Substitutions in a minibinder against archaeal Rpo11

The target is Rpo11, a subunit of archaeal DNA-directed RNA polymerase, with this sequence: MELTIVNKTENEISIKVAGESHTLLNTLKTALLNTKHVEIATYDIKHPTISEPILFVRTDGTDPIEVIKRASEELVKECDEFIKLFKKKMKN

The starting design is a 69-residue minibinder: NNAGLSPREQLFLAISRLEMRFKAIVAEYREKMRELKATGASEEDLEEVRAIMRRFLKKFPDPHGVNLD

In silico complex, binder last:
Amino acid sequence: MELTIVNKTENEISIKVAGESHTLLNTLKTALLNTKHVEIATYDIKHPTISEPILFVRTDGTDPIEVIKRASEELVKECDEFIKLFKKKMKN
Amino acid sequence: NNAGLSPREQLFLAISRLEMRFKAIVAEYREKMRELKATGASEEDLEEVRAIMRRFLKKFPDPHGVNLD
């Protein structure tokens, strides 16, 4: 995985993440839409043969880095709970 | 986790942790399916494992490369 910050302001950030599937980043975008202080979250494949997709986030004034971290941490918590339930249900 | 890290490093760590969790869930699913098939488990047992994985996929639509077969 390779991450590049394409643009950043006080309320906005655009990042490229190379080496990941669109599924992971699209899931992160959906989680951001359910995160407090996030006004806009998009993950657009503008020209898949020319450029890497960009994750764009706009906030209400909250640091865009913080809202991405929060959304990612919430997804990690959900994954960890699922792993525990998966192992528990799969025990003999 | 955030002390002394650049914005890029903070995002890289957060997304990398998420990626590792997605991969771990897929690996757990694949390993369990492999074990059940190797022991001659019934189709009912296999379907129970698939149903659990489908529940995960409803919360995380279009997960990376999961084949339920």

The site on Rpo11 is largely hydrophobic. A long target helix, running through Ile65, Val76, Phe86 and Met90, forms much of it and also carries the charged Lys69, Glu78, Asp80 and Lys89. Nearby lie the target's amino terminus and its stretch from Glu20 to Leu28. The binder meets this surface with two helices and the loop after them.

All structures and binding outcomes described here are computational predictions, not measurements. Each trial makes substitutions in the best binder so far, called the baseline, and is compared with it.

Problem: What does p.His64Asn do in the loop after the binder's second helix?

Solution: The calculation is indifferent, and the baseline stays. His64 has no stable partner on the target, and the smaller, polar asparagine only grazes target Ser21 and Thr23.

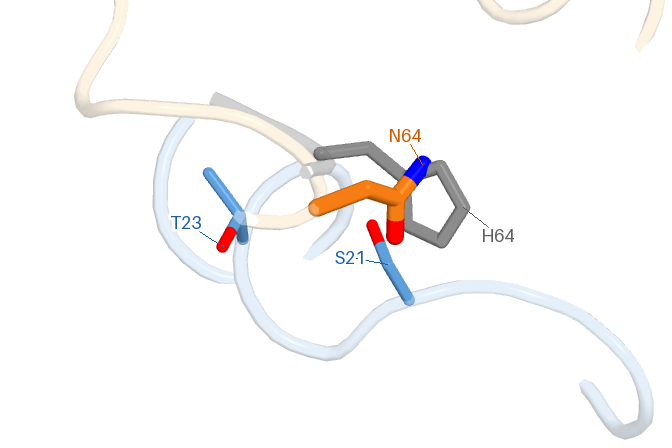
Binder p.His64Asn near target Ser21 and Thr23, with the old side chain gray, the new one orange and target residues blue. The close-ups each come from a single predicted structure, whose polar contacts are dashed; the discussion ignores those that don't recur across predictions.

Problem: How does p.Arg8Lys fare, early in the first helix?

Solution: It is neither favored nor disfavored, and is not kept. Arg8 brushes target Leu3 and Ile5, whereas lysine, also positive, rests against Leu3 and hydrogen-bonds to its backbone. Elsewhere, binder Glu19 loses contact with target Leu24.

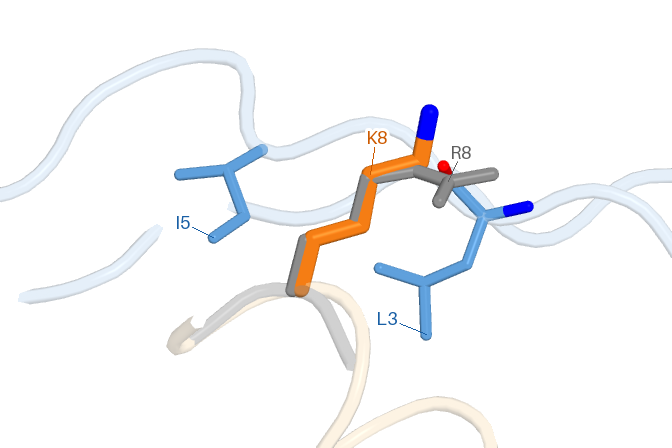
Binder p.Arg8Lys beside target Leu3 and Ile5.

Problem: What happens when p.Arg17Tyr puts an aromatic ring on the first helix?

Solution: The calculation has no preference, so arginine stays. Arg17 skims target Glu73 and Val76. The tyrosine ring sits more fully against Val76, a reasonable nonpolar pairing that brings no predicted advantage.

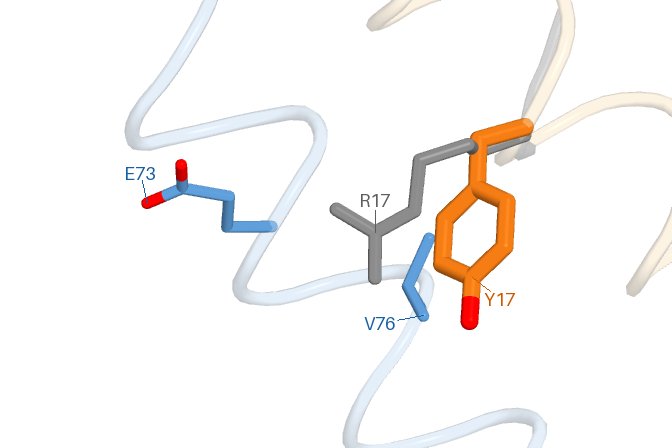
Binder p.Arg17Tyr with target Glu73 and Val76.

Problem: What is the effect of p.Ile15Asn, in the same helix?

Solution: It is disfavored by the calculation and dropped. Binder Ile15 packs against target Met1 and Leu28, while asparagine retains only Met1. Binder Ala14 also trades its contact with target Lys69 for a backbone hydrogen bond to Ser72. The likely cost is placing a polar amide among hydrophobic side chains, which cannot replace its hydrogen bonds to water.

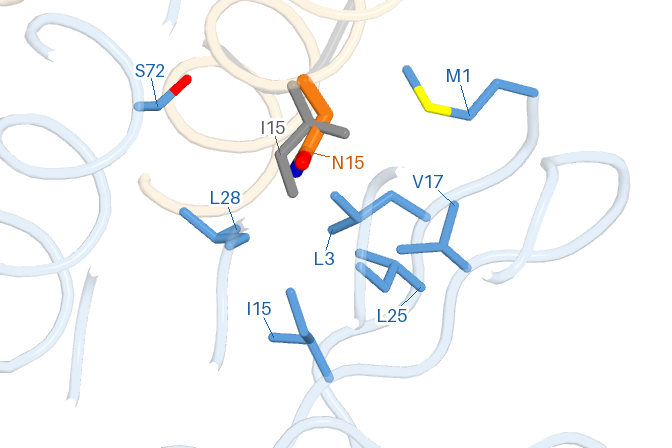
Binder p.Ile15Asn among target residues including Met1, Leu28 and Ser72.

Problem: Does a larger ring in the loop, p.His64Tyr, change anything?

Solution: The variant comes out level with the baseline and is set aside. Unlike histidine, tyrosine reaches target Glu20 with a hydrogen bond, while binder Glu19 slips off target Leu24.

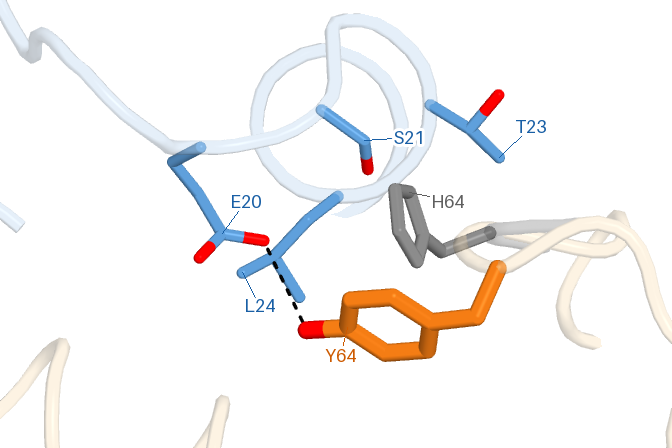
Binder p.His64Tyr near target Glu20, Ser21, Thr23 and Leu24.

Problem: What if p.His64Gly removes that side chain altogether?

Solution: The calculation favors neither version, and histidine remains. Neither residue holds a lasting contact with the target. With asparagine, tyrosine and glycine all tolerated, this side chain seems to matter little.

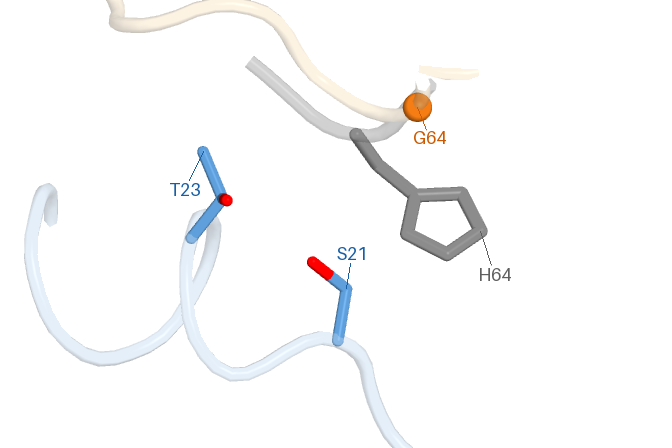
Binder p.His64Gly near target Ser21 and Thr23.

Problem: How does p.Arg55Leu, on the second helix, compare?

Solution: It ranks about the same, leaving the baseline as it is. Arg55 makes glancing contact with target Leu85, and leucine does likewise with Phe82. The hydrophobic replacement probably buries too little surface to count.

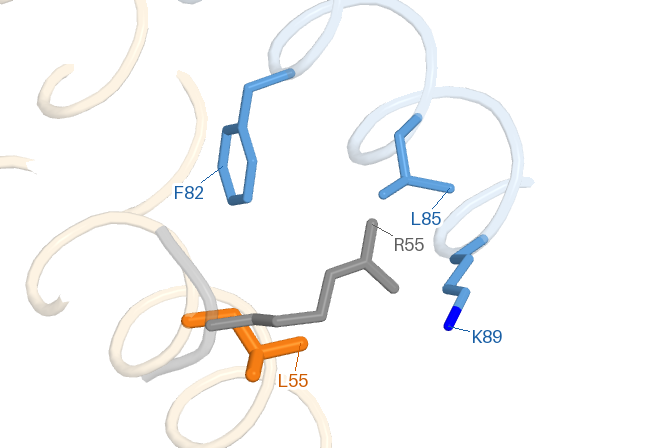
Binder p.Arg55Leu with target Phe82, Leu85 and Lys89.

Problem: What comes of exchanging rings on the first helix with p.Tyr29His?

Solution: The exchange is neutral in the calculation and is not adopted. Both rings lie against target Phe86, so the smaller, more polar histidine appears able to do the same job.

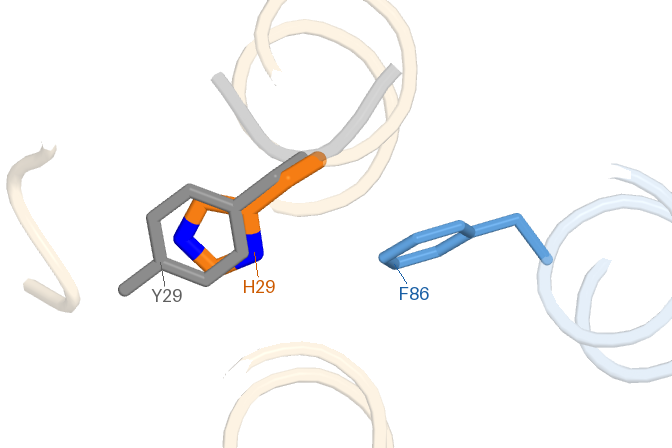
Binder p.Tyr29His beside target Phe86.

Problem: What follows when p.Glu19Thr takes a charge off the first helix?

Solution: The ranking hardly moves, and glutamate stays. Binder Glu19 touches target Leu24 and Glu20, bringing like charges close together. Threonine replaces that repulsion with a hydrogen bond to Glu20 but no longer reaches Leu24. The gain and loss may cancel.

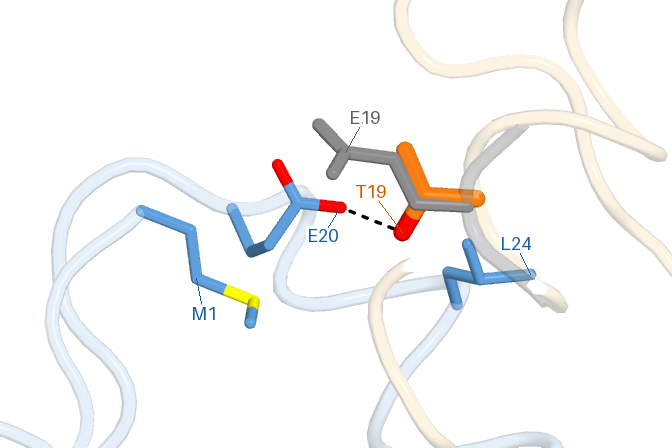
Binder p.Glu19Thr with target Met1, Glu20 and Leu24.

Problem: How does the first helix respond to the bulk of p.Ser16Trp?

Solution: The calculation sees little difference, so serine is retained. For all its size, tryptophan only brushes target Met1, just as serine does. Farther along, binder Glu28 picks up a contact with target Lys87.

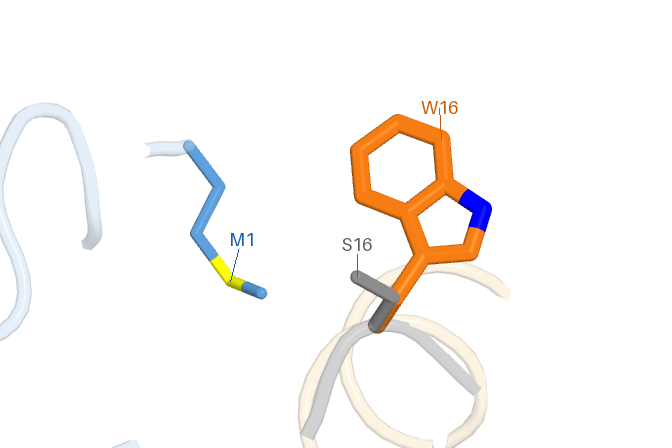
Binder p.Ser16Trp near target Met1.

Problem: What does p.Ile25Ala/p.Asp45Leu do, with a substitution in each helix?

Solution: The pair is favored by the calculation and becomes the baseline. Binder Ile25 contacts target Cys79 and Ile83, whereas alanine contacts Phe82 and Ile83. Position 45 has no steady target partner as either aspartate or leucine. Elsewhere, binder Arg17 settles onto target Val76, and binder Glu28 onto target Ile83 and Lys87.

A smaller residue at 25 may let the first helix sit closer to the target, and leucine generally suits a helix better than aspartate does. Because the substitutions arrive together, neither can be given the credit.

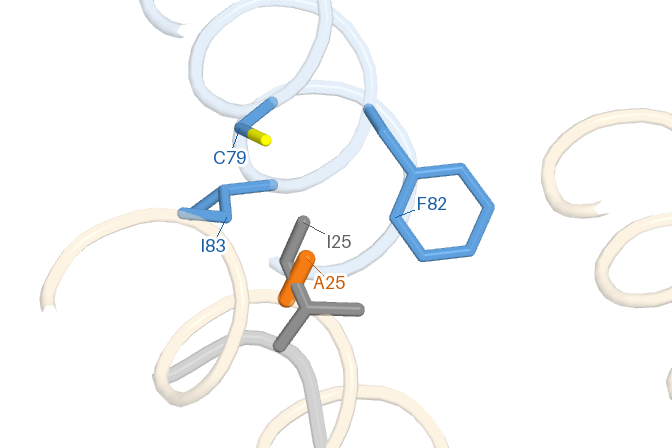
Binder p.Ile25Ala with target Cys79, Phe82 and Ile83.

Problem: What does p.Arg21Asp/p.Leu36Gly do, with both substitutions in the first helix?

Solution: The calculation strongly disfavors the pair, and the baseline holds. Binder Arg21 lies against target Val76 and forms a salt bridge with Asp80, while binder Leu36 has no stable target contact. The variant cannot be placed reliably on the target, so its contacts are unknown.

Aspartate at 21 would be expected to repel target Asp80, and the flexible glycine at 36 could destabilize the helix. Either or both may be responsible.

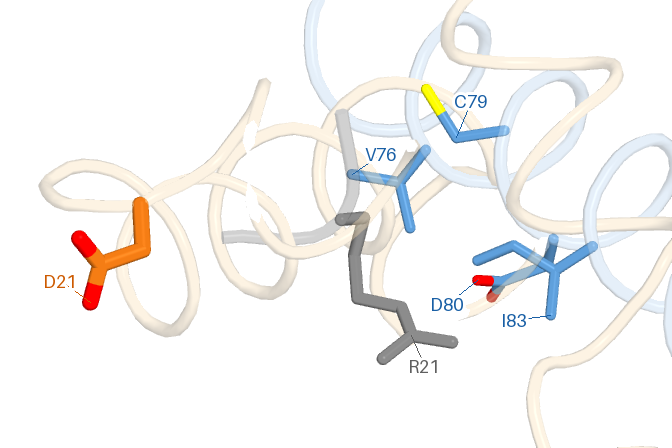
Binder p.Arg21Asp, overlaid on the earlier design's pose, with target Val76, Cys79, Asp80 and Ile83.

Problem: How does p.Lys32Val fare, late in the first helix?

Solution: The calculation favors it, and it joins the baseline. Lys32 touches only target Phe86 at this stage, whereas valine meets both Phe86 and Met90. A compact, uncharged side chain plausibly suits this greasy patch better.

Other contacts shift too. Binder Glu35 reaches target Met90, and target Lys89 gains a salt bridge with binder Glu48 and packing from binder Val49. Meanwhile, binder Arg8, Phe22 and Ala25 lose contact with target Leu3, Cys79 and Phe82, respectively.

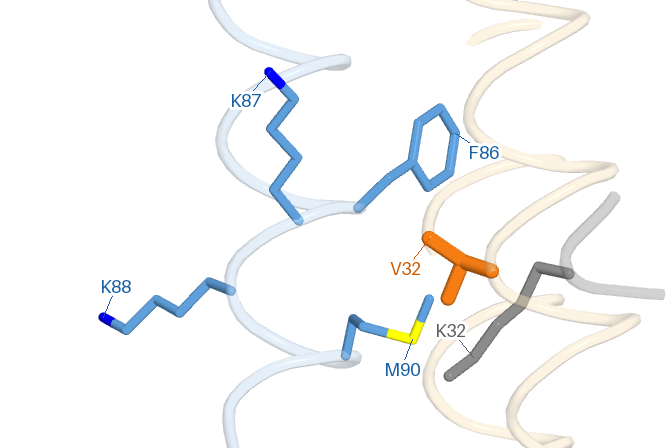
Binder p.Lys32Val with target Phe86, Lys87, Lys88 and Met90.

Problem: What is the effect of p.Phe12His, where the first helix faces the target's amino terminus?

Solution: It is neither favored nor disfavored, so phenylalanine stays. Phe12 rests on target Met1. Histidine keeps that contact, hydrogen-bonds to the Met1 backbone and reaches target Leu3, which binder Arg8 also regains. These additions bring no clear change in predicted binding.

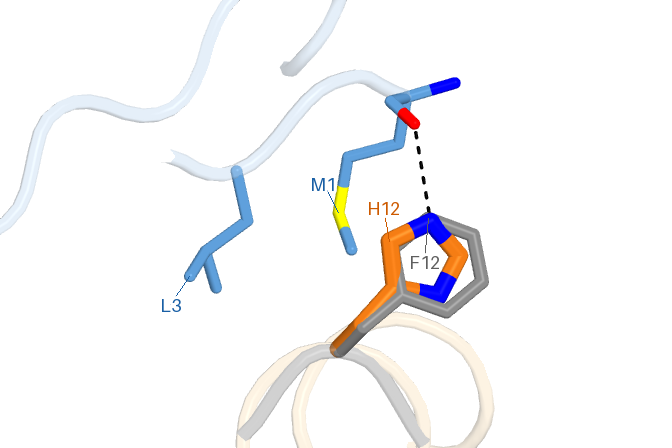
Binder p.Phe12His beside target Met1 and Leu3.

Problem: What happens when p.Phe22Arg puts a charge midway along the first helix?

Solution: This substitution is favored by the calculation and carried forward. Phe22 packs against target Leu24, but arginine only grazes Leu24 and Cys79. Binder Arg8, Leu45 and Pro63 gain contacts with target Leu3, Lys89 and Ser21, respectively, while binder Leu11 and Phe60 lose theirs with target Ile5 and Leu24. The binder may be seated a little differently, but the contacts do not clearly explain the result.

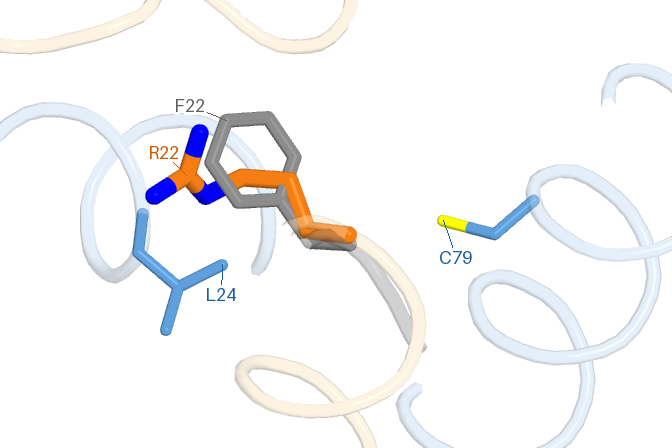
Binder p.Phe22Arg with target Leu24 and Cys79.

Problem: How do the paired lysines of p.Arg8Lys/p.Phe12Lys compare, early in the first helix?

Solution: They rank alongside the baseline and are not kept. Binder Arg8 now contacts target Leu3 and Ile5, of which lysine keeps Leu3. Binder Lys12 lies against target Met1, as phenylalanine does, and adds a hydrogen bond to its backbone. Position 12 apparently does not need a ring.

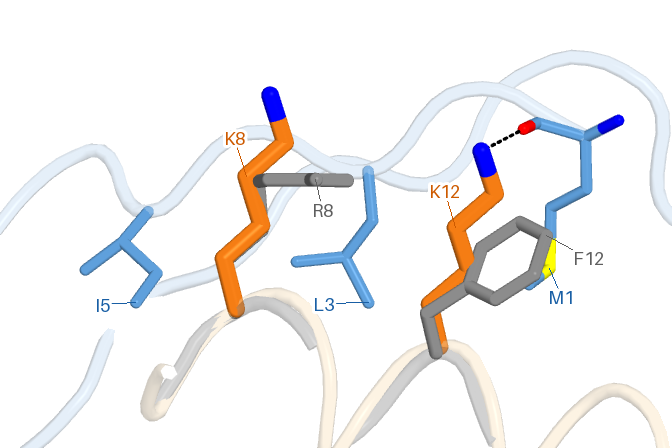
Binder p.Arg8Lys/p.Phe12Lys with target Met1, Leu3 and Ile5.

Problem: What comes of p.Arg17Lys, which preserves a positive charge on the first helix?

Solution: The calculation is indifferent, and arginine remains. Both side chains lean on target Val76, probably through their nonpolar stems. Binder Arg21 gains a contact with target Cys79, while binder Leu45 loses its contact with target Lys89.

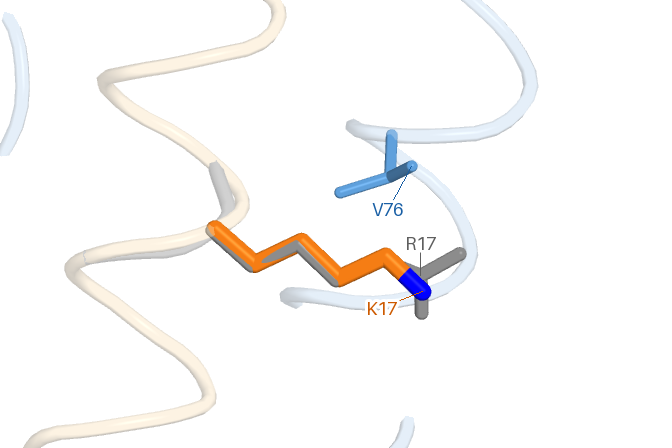
Binder p.Arg17Lys beside target Val76.

Problem: What does p.Glu31Lys/p.Ile52Val do, reversing a charge on the first helix and trimming a side chain on the second?

Solution: No preference emerges, so the baseline stands. Binder position 31 has no lasting target contact with either charge. Binder Ile52 nestles among target Phe82, Leu85, Phe86 and Lys89. Valine gives up Lys89 but keeps the hydrophobic partners, which may be the ones that matter.

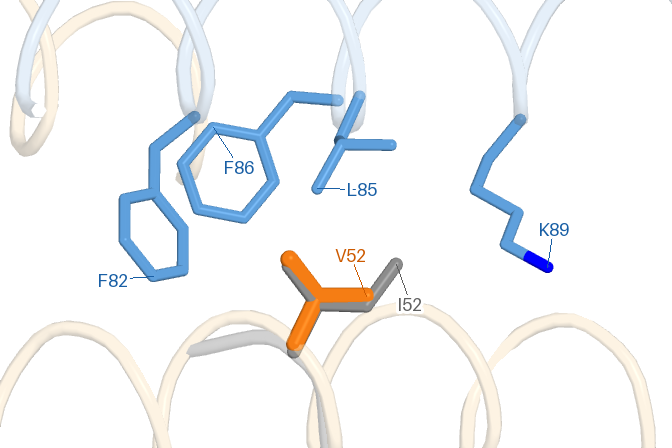
Binder p.Ile52Val with target Phe82, Leu85, Phe86 and Lys89.

Problem: How does a longer side chain on the first helix, p.Ala24Lys, fare?

Solution: It is neutral in the calculation and is not adopted. Alanine scarcely reaches target Ile83, whereas lysine lies against it, and binder Arg21 gains target Cys79. The extra packing seems to add little.

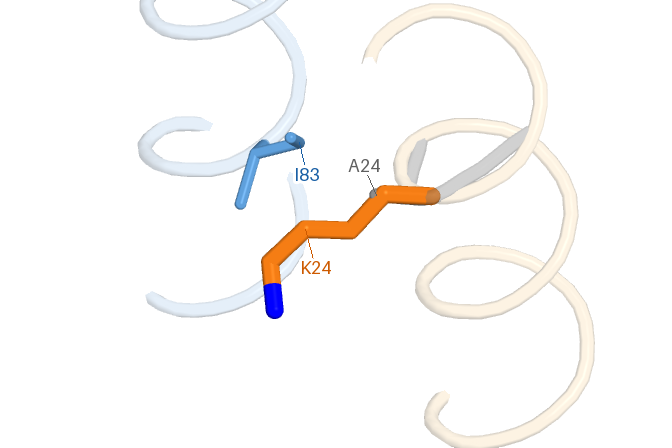
Binder p.Ala24Lys beside target Ile83.

The best design overall carries p.Phe22Arg/p.Ile25Ala/p.Lys32Val/p.Asp45Leu. The calculation strongly favors it over the start, and its interface is predicted with confidence.

Its sequence is: NNAGLSPREQLFLAISRLEMRRKAAVAEYREVMRELKATGASEELLEEVRAIMRRFLKKFPDPHGVNLD

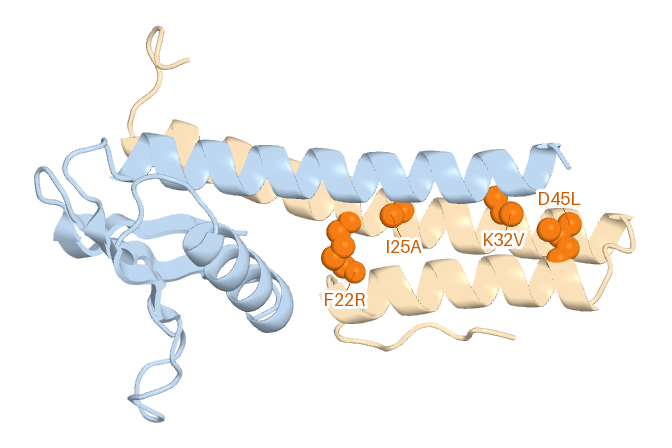
The whole final complex, with the target pale blue, the binder pale orange and side chains that differ from the start as orange spheres.

Against Rpo11, the predictions favor a long hydrophobic interface supported by complementary charges. On the binder's first helix, Leu11 covers target Leu3, Ile65 and Ile68, Ile15 covers target Met1 and Leu28, and Leu18 covers target Leu24, Leu75 and Val76. Binder Tyr29, Val32, Val49 and Ile52 gather around target Phe86, while binder Phe56 and Phe60 meet the surface around target Cys79. Salt bridges join binder Arg21, Glu48 and Lys59 to target Asp80, Lys89 and Glu78, respectively. Many of these positions are never varied, so their roles rest on modelled contacts alone.

Among the binder positions tested, the predictions favor hydrophobic isoleucine over asparagine at 15, compact valine over lysine at 32, and arginine over phenylalanine at 22, along with a small alanine at 25 paired with leucine at 45. Positions 8, 12, 17 and 64 tolerate each replacement tried, and added hydrogen bonds at 8, 12 and 64 bring no predicted gain. The predictions argue against a polar amide at 15 and, most strongly, against an acid at 21 combined with glycine in the helix at 36.